# Fitting a nanobody to a phage membrane lipoprotein

Let us begin with a histidine. It sat on a loop beside a helical patch of our target, a membrane lipoprotein from an unclassified Caudoviricetes virus, and offered the site's only aromatic ring, one able both to pack and to form hydrogen bonds.

Here is the target: MMNKLLILIAALSTPAMAEPVSCDAIGQVAESIMMARQAEQPISKVMALVDGHGMSAVKPLVIEAYKRSSYSTESYQKKAIAEFRNDIELICYEGK

And here is the starting binder, a nanobody of 112 residues: EVQLVESGGGLVQAGGSLRLSCVASGITIKDDTMAWYRQPPGNERDWVATIFYVLTMYADSVKGRFTVSRDNAKNTLYLQMNSLEPEDTATYYCWDKDNQIWGQGTLVTVSS

Every structure and binding outcome here was computed, and none was measured at the bench.

In the starting model, that histidine, target His53, lay against binder Thr50 and Met57. The binder's CDR2 loop, from Phe52 to Leu55, covered the helix around target Ser32, while binder Asp31 in CDR1 and Asp98 in CDR3 reached target Lys45. Numbering is sequential along each chain, with no antibody scheme.

All mutations were in the binder, and each variant was made from the best design so far, which I will call the template.

## Aspartate 31 to lysine, threonine 50 to asparagine, tyrosine 53 to phenylalanine

Of the two, the template and this variant, the better predicted binder was the template, by far. Binder Asp31 had made a backbone hydrogen bond to target Lys45, Thr50 had bonded to target His53, and Tyr53 had rested on target Ser32, Met35 and Ala36. The variant could not be placed reliably, so repulsion between the lysines is only one possible cause.

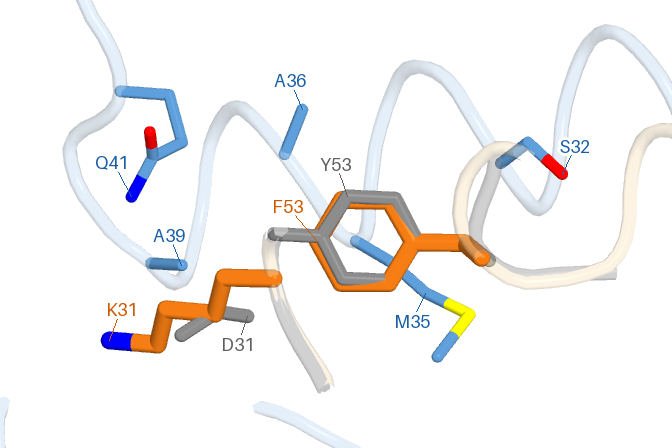
Tyrosine 53 to phenylalanine and aspartate 31 to lysine, overlaid on the template's pose near target Ser32 and Met35, with old side chains gray, new ones orange and target residues blue. The close-ups each come from a single predicted structure, whose polar contacts are dashed; the description keeps to bonds found in a majority of the models.

## Aspartate 32 to alanine, phenylalanine 52 to glutamine, tyrosine 53 to leucine

Given these mutations, the variant was expected to fall far short of the template in binding. Binder Asp32 had only grazed target Lys45, but Phe52 had covered target Ala36 and Leu49. No dependable pose emerged, perhaps because removing both CDR2 rings left that nonpolar surface poorly matched.

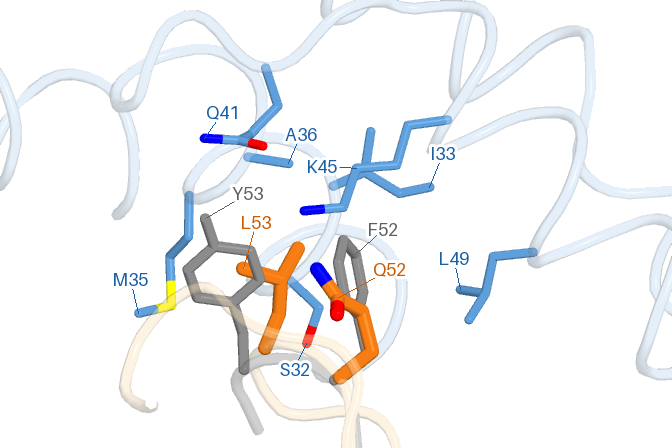
Phenylalanine 52 to glutamine and tyrosine 53 to leucine, overlaid near target Ala36 and Leu49.

## Aspartate 31 to isoleucine, tyrosine 53 to tryptophan

According to the structural model, this pair sharply decreased binding. Tryptophan kept an aromatic ring where tyrosine had met the target helix, but it may have been too bulky. With the pose uncertain and binder Asp31 also replaced, I cannot separate the effects.

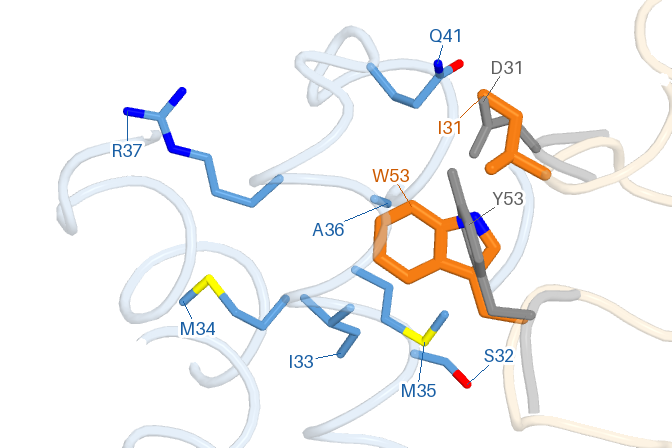
Tyrosine 53 to tryptophan and aspartate 31 to isoleucine, overlaid near target Met35 and Ala36.

## Valine 54 to threonine, methionine 57 to proline

The computed verdict on this pair was that it stabilized binding. Binder Val54 had leaned on target Gln28 and Glu31, with a backbone hydrogen bond to Ser32. Threonine, similar in shape but carrying a hydroxyl, instead bonded to target Glu31 and touched Met35.

Binder Pro57 kept methionine's contact with target His53 and may have stiffened the loop. Nearby, binder Phe52 reached target Val46, and binder Tyr53 reached target Gln41. Either mutation could have been responsible, and both went into the new template.

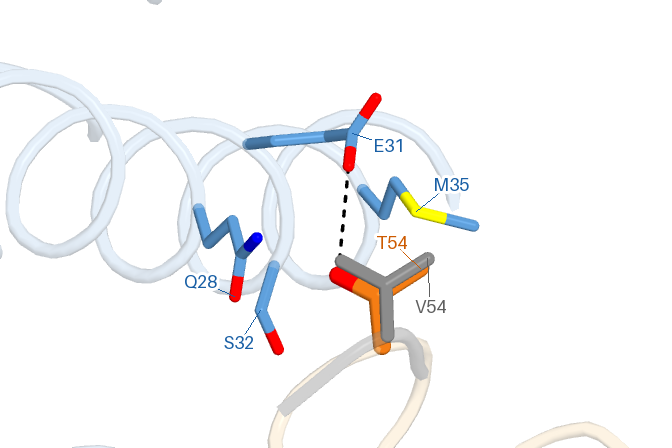
Valine 54 to threonine, beside target Gln28, Glu31, Ser32 and Met35.

## Phenylalanine 52 to methionine, tyrosine 53 to isoleucine

Between this variant and the template, the predicted advantage lay heavily with the template. The binder's rings had spanned the target from Ser32 and Ala36 to Val46 and Leu49. Their replacements were hydrophobic, yet gave no trustworthy pose, suggesting that shape mattered as well as greasiness.

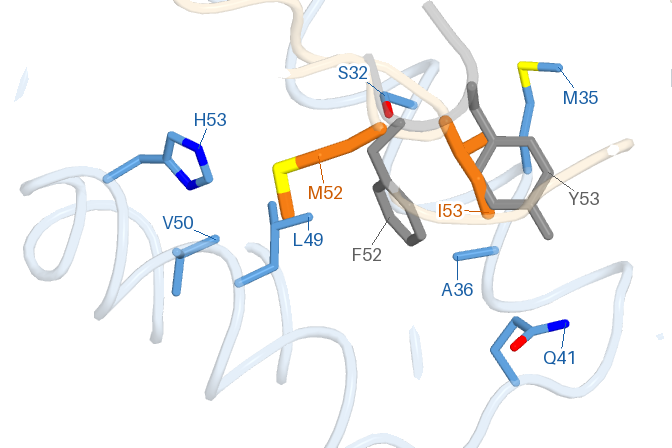
Phenylalanine 52 to methionine and tyrosine 53 to isoleucine, overlaid near target Ala36 and Leu49.

## Aspartate 31 to glycine, tyrosine 53 to aspartate

With these mutations, the variant was expected to bind much more weakly than the template. Binder Asp31 had bonded to target Lys45 through the backbone, and Tyr53 had covered target Met35 and Ala36. The new pose was unresolved, but a short, charged side chain would plausibly be a poor cover for those nonpolar residues.

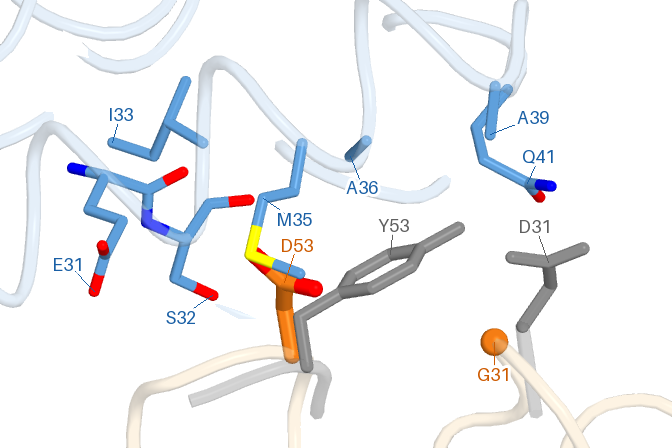
Tyrosine 53 to aspartate and aspartate 31 to glycine, overlaid near target Met35, Ala36 and Gln41.

## Tyrosine 53 to glycine, threonine 54 to lysine, lysine 97 to valine

In the model, these mutations greatly reduced binding. Glycine removed the ring of binder Tyr53, and lysine replaced the threonine bonded to target Glu31, while binder Lys97 had no stable contact to lose. No convincing complex formed, and I suspect the missing ring, though it was never changed alone.

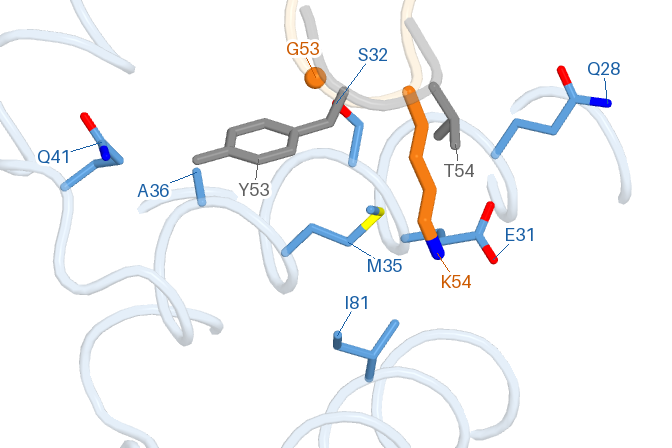
Tyrosine 53 to glycine and threonine 54 to lysine, overlaid near target Glu31 and Met35.

## Threonine 50 to aspartate, aspartate 98 to proline

Here the predicted verdict was strongly destabilizing for binding. Binder Thr50 had touched and hydrogen-bonded to target His53, and binder Asp98 had formed a salt bridge with target Lys45. Proline could not keep that bridge, and aspartate may have been costly to bury, although the variant's placement was too uncertain to tell.

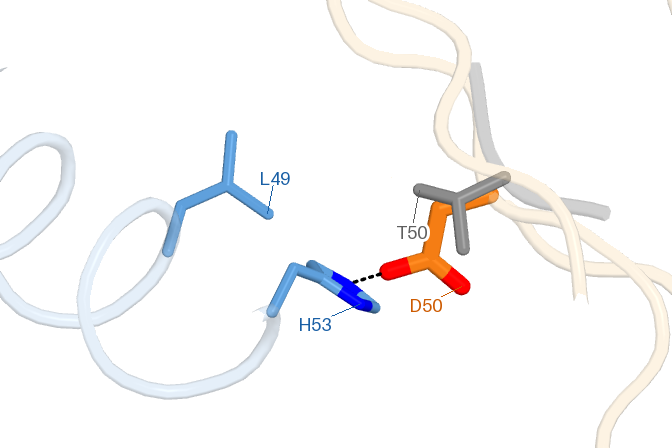
Threonine 50 to aspartate, beside target Leu49 and His53.

## Lysine 97 to phenylalanine, glutamine 100 to glutamate

Of the template and this variant, the better predicted binder was the variant, by a wide margin. Neither original CDR3 residue had held a steady contact. Now binder Phe97 lay against target Lys45 and Leu49, and binder Glu100 formed a salt bridge with that lysine. A lysine has a hydrocarbon stem and a charged tip, so a ring and an acid plausibly suited it together.

The pose also shifted, bringing binder framework residues Tyr37 and Trp47 into hydrogen bonds with target His53. Binder Asp31 and Phe52 lost their backbone bonds to the target, and Phe52 left target Val46. Both mutations were carried forward.

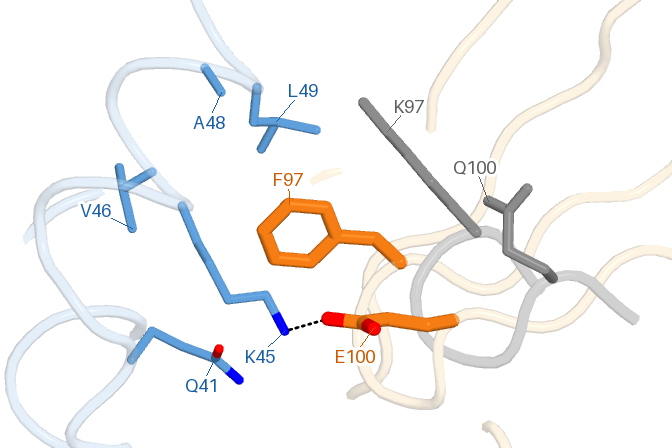
Lysine 97 to phenylalanine and glutamine 100 to glutamate, beside target Lys45 and Leu49.

## Phenylalanine 52 to proline, leucine 55 to isoleucine

Given this pair, the variant was expected to trail the new template badly. Binder Phe52 had nestled among target Ser32, Ile33, Ala36, Leu49 and Met55, with binder Leu55 against target Gln28, Val29 and Ser32. The model settled on no clear arrangement. Proline, which removed the aromatic ring and constrained the backbone, seemed the likelier cause.

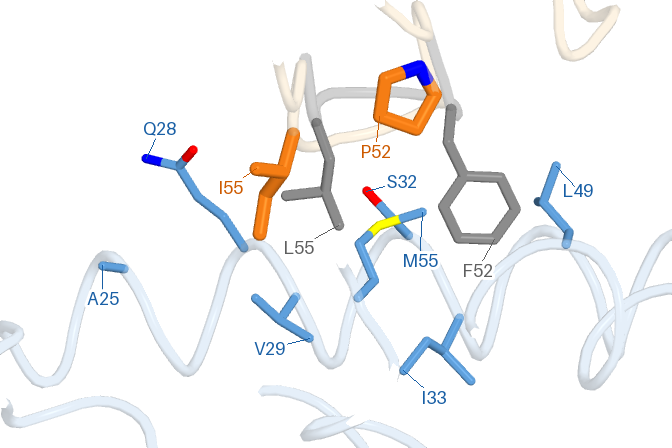
Phenylalanine 52 to proline and leucine 55 to isoleucine, overlaid near target Val29, Ser32 and Ile33.

## Threonine 50 to asparagine, phenylalanine 97 to tyrosine

According to the model, these modest-looking mutations weakened binding severely. Asparagine may have spoiled threonine's fit against target His53, or tyrosine's hydroxyl may have been unwelcome near target Lys45 and Leu49. Without a reliable pose, the contacts could not decide between them.

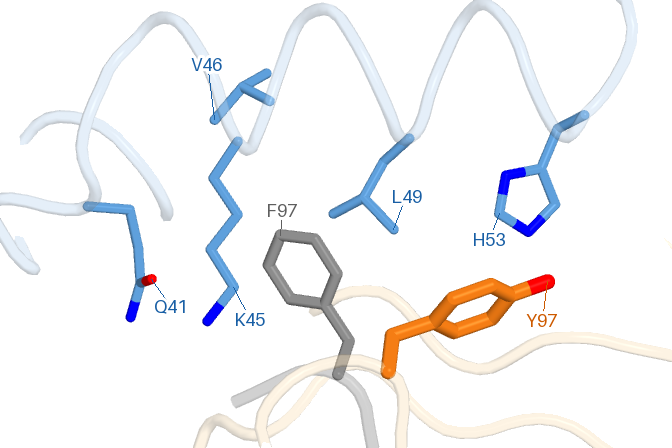
Phenylalanine 97 to tyrosine, beside target Lys45, Val46 and Leu49.

## Phenylalanine 52 to proline, threonine 54 to glycine, glutamate 100 to glycine

The computation judged this combination highly destabilizing for binding. It removed the ring of binder Phe52, the threonine that had bonded to target Ser32, and the acid paired with target Lys45. Any of those losses might explain why the variant found no definite position.

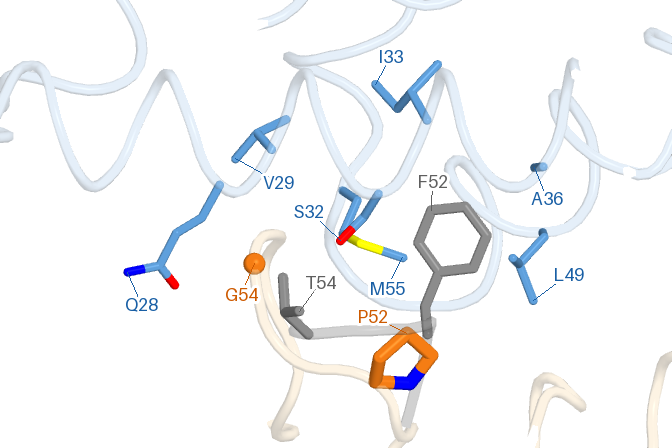
Phenylalanine 52 to proline and threonine 54 to glycine, overlaid near target Ser32 and Ala36.

## Alanine 35 to proline, threonine 50 to isoleucine, phenylalanine 97 to tyrosine

Set against this variant, the template was much the better predicted binder. Binder Ala35 had only brushed target His53, but proline there could have distorted the nanobody's strand. Isoleucine lacked the hydroxyl that Thr50 had offered that histidine, and the ring beside target Leu49 again became more polar. The pose remained doubtful, and so did the cause.

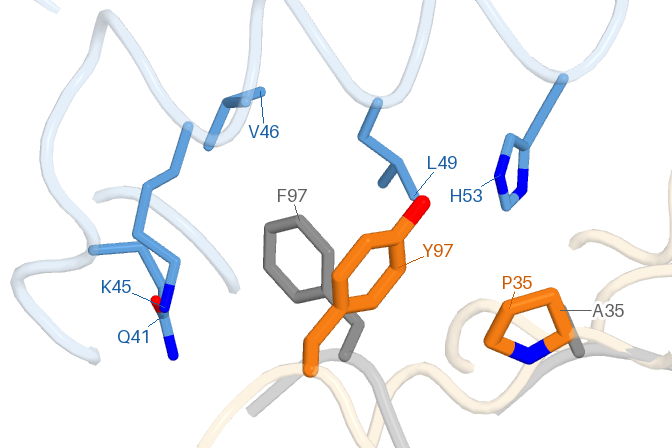
Phenylalanine 97 to tyrosine and alanine 35 to proline, overlaid near target Leu49 and His53.

## Aspartate 31 to glutamate, threonine 54 to leucine, asparagine 99 to glutamate

Given these mutations, the variant was expected to surpass the template in binding. Binder Leu54 gave up threonine's side-chain hydrogen bond to target Ser32, kept the backbone one, and settled against target Gln28 and Glu31.

Elsewhere, binder Phe97 gained a backbone bond to target Lys45 and contact with Val46, and binder Glu100 now also lay along that lysine. Binder positions 31 and 99 had no lasting contact before or after, so the contacts did not explain any part they played. All three mutations entered the template.

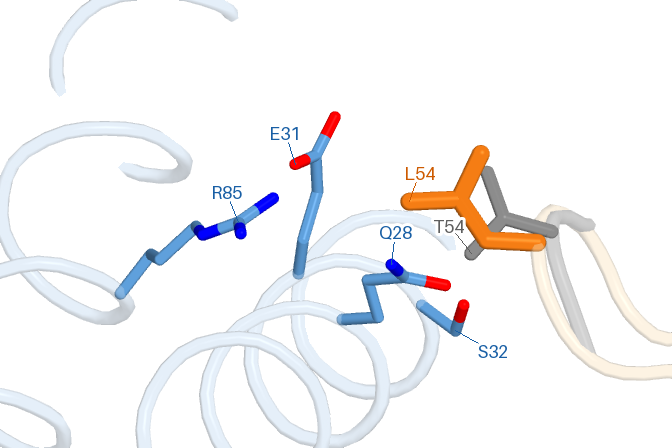
Threonine 54 to leucine, beside target Gln28, Glu31 and Ser32.

## Phenylalanine 52 to tyrosine, leucine 54 to asparagine, tryptophan 95 to glycine

The model indicated that these mutations cut binding steeply. Binder Trp95 had rested on target Leu49 and His53, and glycine left nothing to fill that space. The other mutations put polar groups where binder Phe52 and Leu54 had packed. No credible pose survived, and each may have contributed.

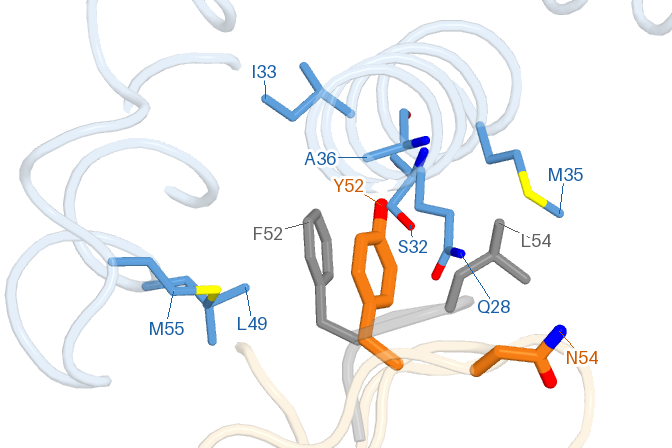
Phenylalanine 52 to tyrosine and leucine 54 to asparagine, overlaid near target Gln28, Ile33 and Leu49.

## Proline 57 to glutamate, phenylalanine 97 to proline

The modelled verdict on this pair was a large loss of binding. Binder Pro57 had touched target Met55, and binder Phe97 had spread across target Gln41, Lys45, Val46 and Leu49. The variant could not be positioned with confidence, plausibly because both nonpolar contacts were disturbed.

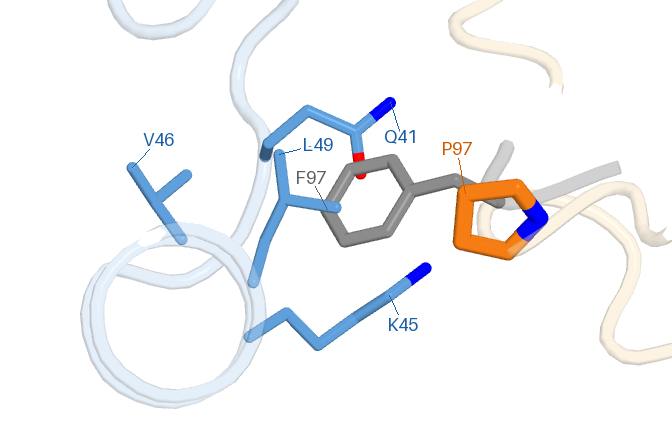
Phenylalanine 97 to proline, overlaid near target Gln41, Lys45, Val46 and Leu49.

## Leucine 54 to aspartate, phenylalanine 97 to glutamate, glutamate 100 to glycine

Of this variant and the template, the template was predicted to bind far better. Binder Asp54 kept the backbone bond to target Ser32 but brought a negative charge close to target Glu31. Binder Glu97 and Gly100 made no persistent contacts.

The pose shifted, and binder Tyr37 and Trp47 lost their hydrogen bonds to target His53. New bonds from binder Glu31 and Tyr53 to target Gln41, and contact between binder Phe52 and target Val46, apparently did not compensate.

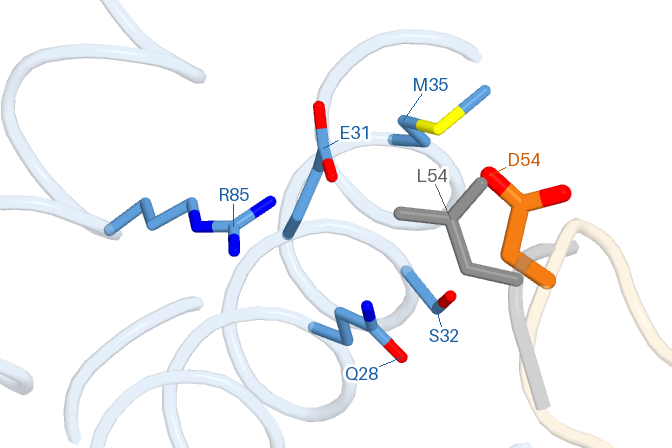
Leucine 54 to aspartate, beside target Gln28, Glu31 and Ser32.

## What this target asked of a binder

The best design combined aspartate 31 to glutamate, valine 54 to leucine, methionine 57 to proline, lysine 97 to phenylalanine, asparagine 99 to glutamate and glutamine 100 to glutamate. It was predicted to bind far better than the start, with a confidently modelled interface.

Here is its sequence: EVQLVESGGGLVQAGGSLRLSCVASGITIKEDTMAWYRQPPGNERDWVATIFYLLTPYADSVKGRFTVSRDNAKNTLYLQMNSLEPEDTATYYCWDFDEEIWGQGTLVTVSS

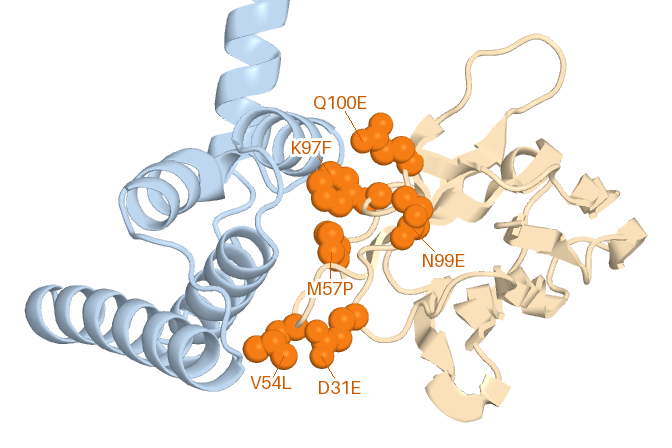
The whole final complex, with the target pale blue, the binder pale orange and side chains that differ from the start as orange spheres.

So what should you take away? Along the helix around target Ser32, the predictions favored keeping binder Phe52 and Tyr53, with Leu55 alongside and an uncharged residue able to pack, such as leucine or threonine, at position 54.

Around target His53, they favored the small hydroxyl-bearing side chain of binder Thr50, surrounded by the binder's aromatic Tyr37, Trp47 and Trp95, with Pro57 against target Met55. At target Lys45, they favored a nonpolar ring at binder position 97 together with an acid at 100, the pairing that brought the largest predicted gain.

They disfavored variants that replaced binder Thr50, Phe52, Tyr53 or Phe97, even with close relatives, that put an acid beside target Glu31, or that removed an acid paired with target Lys45. Because mutations always came in groups, treat each of these preferences as an inference still to be tested singly.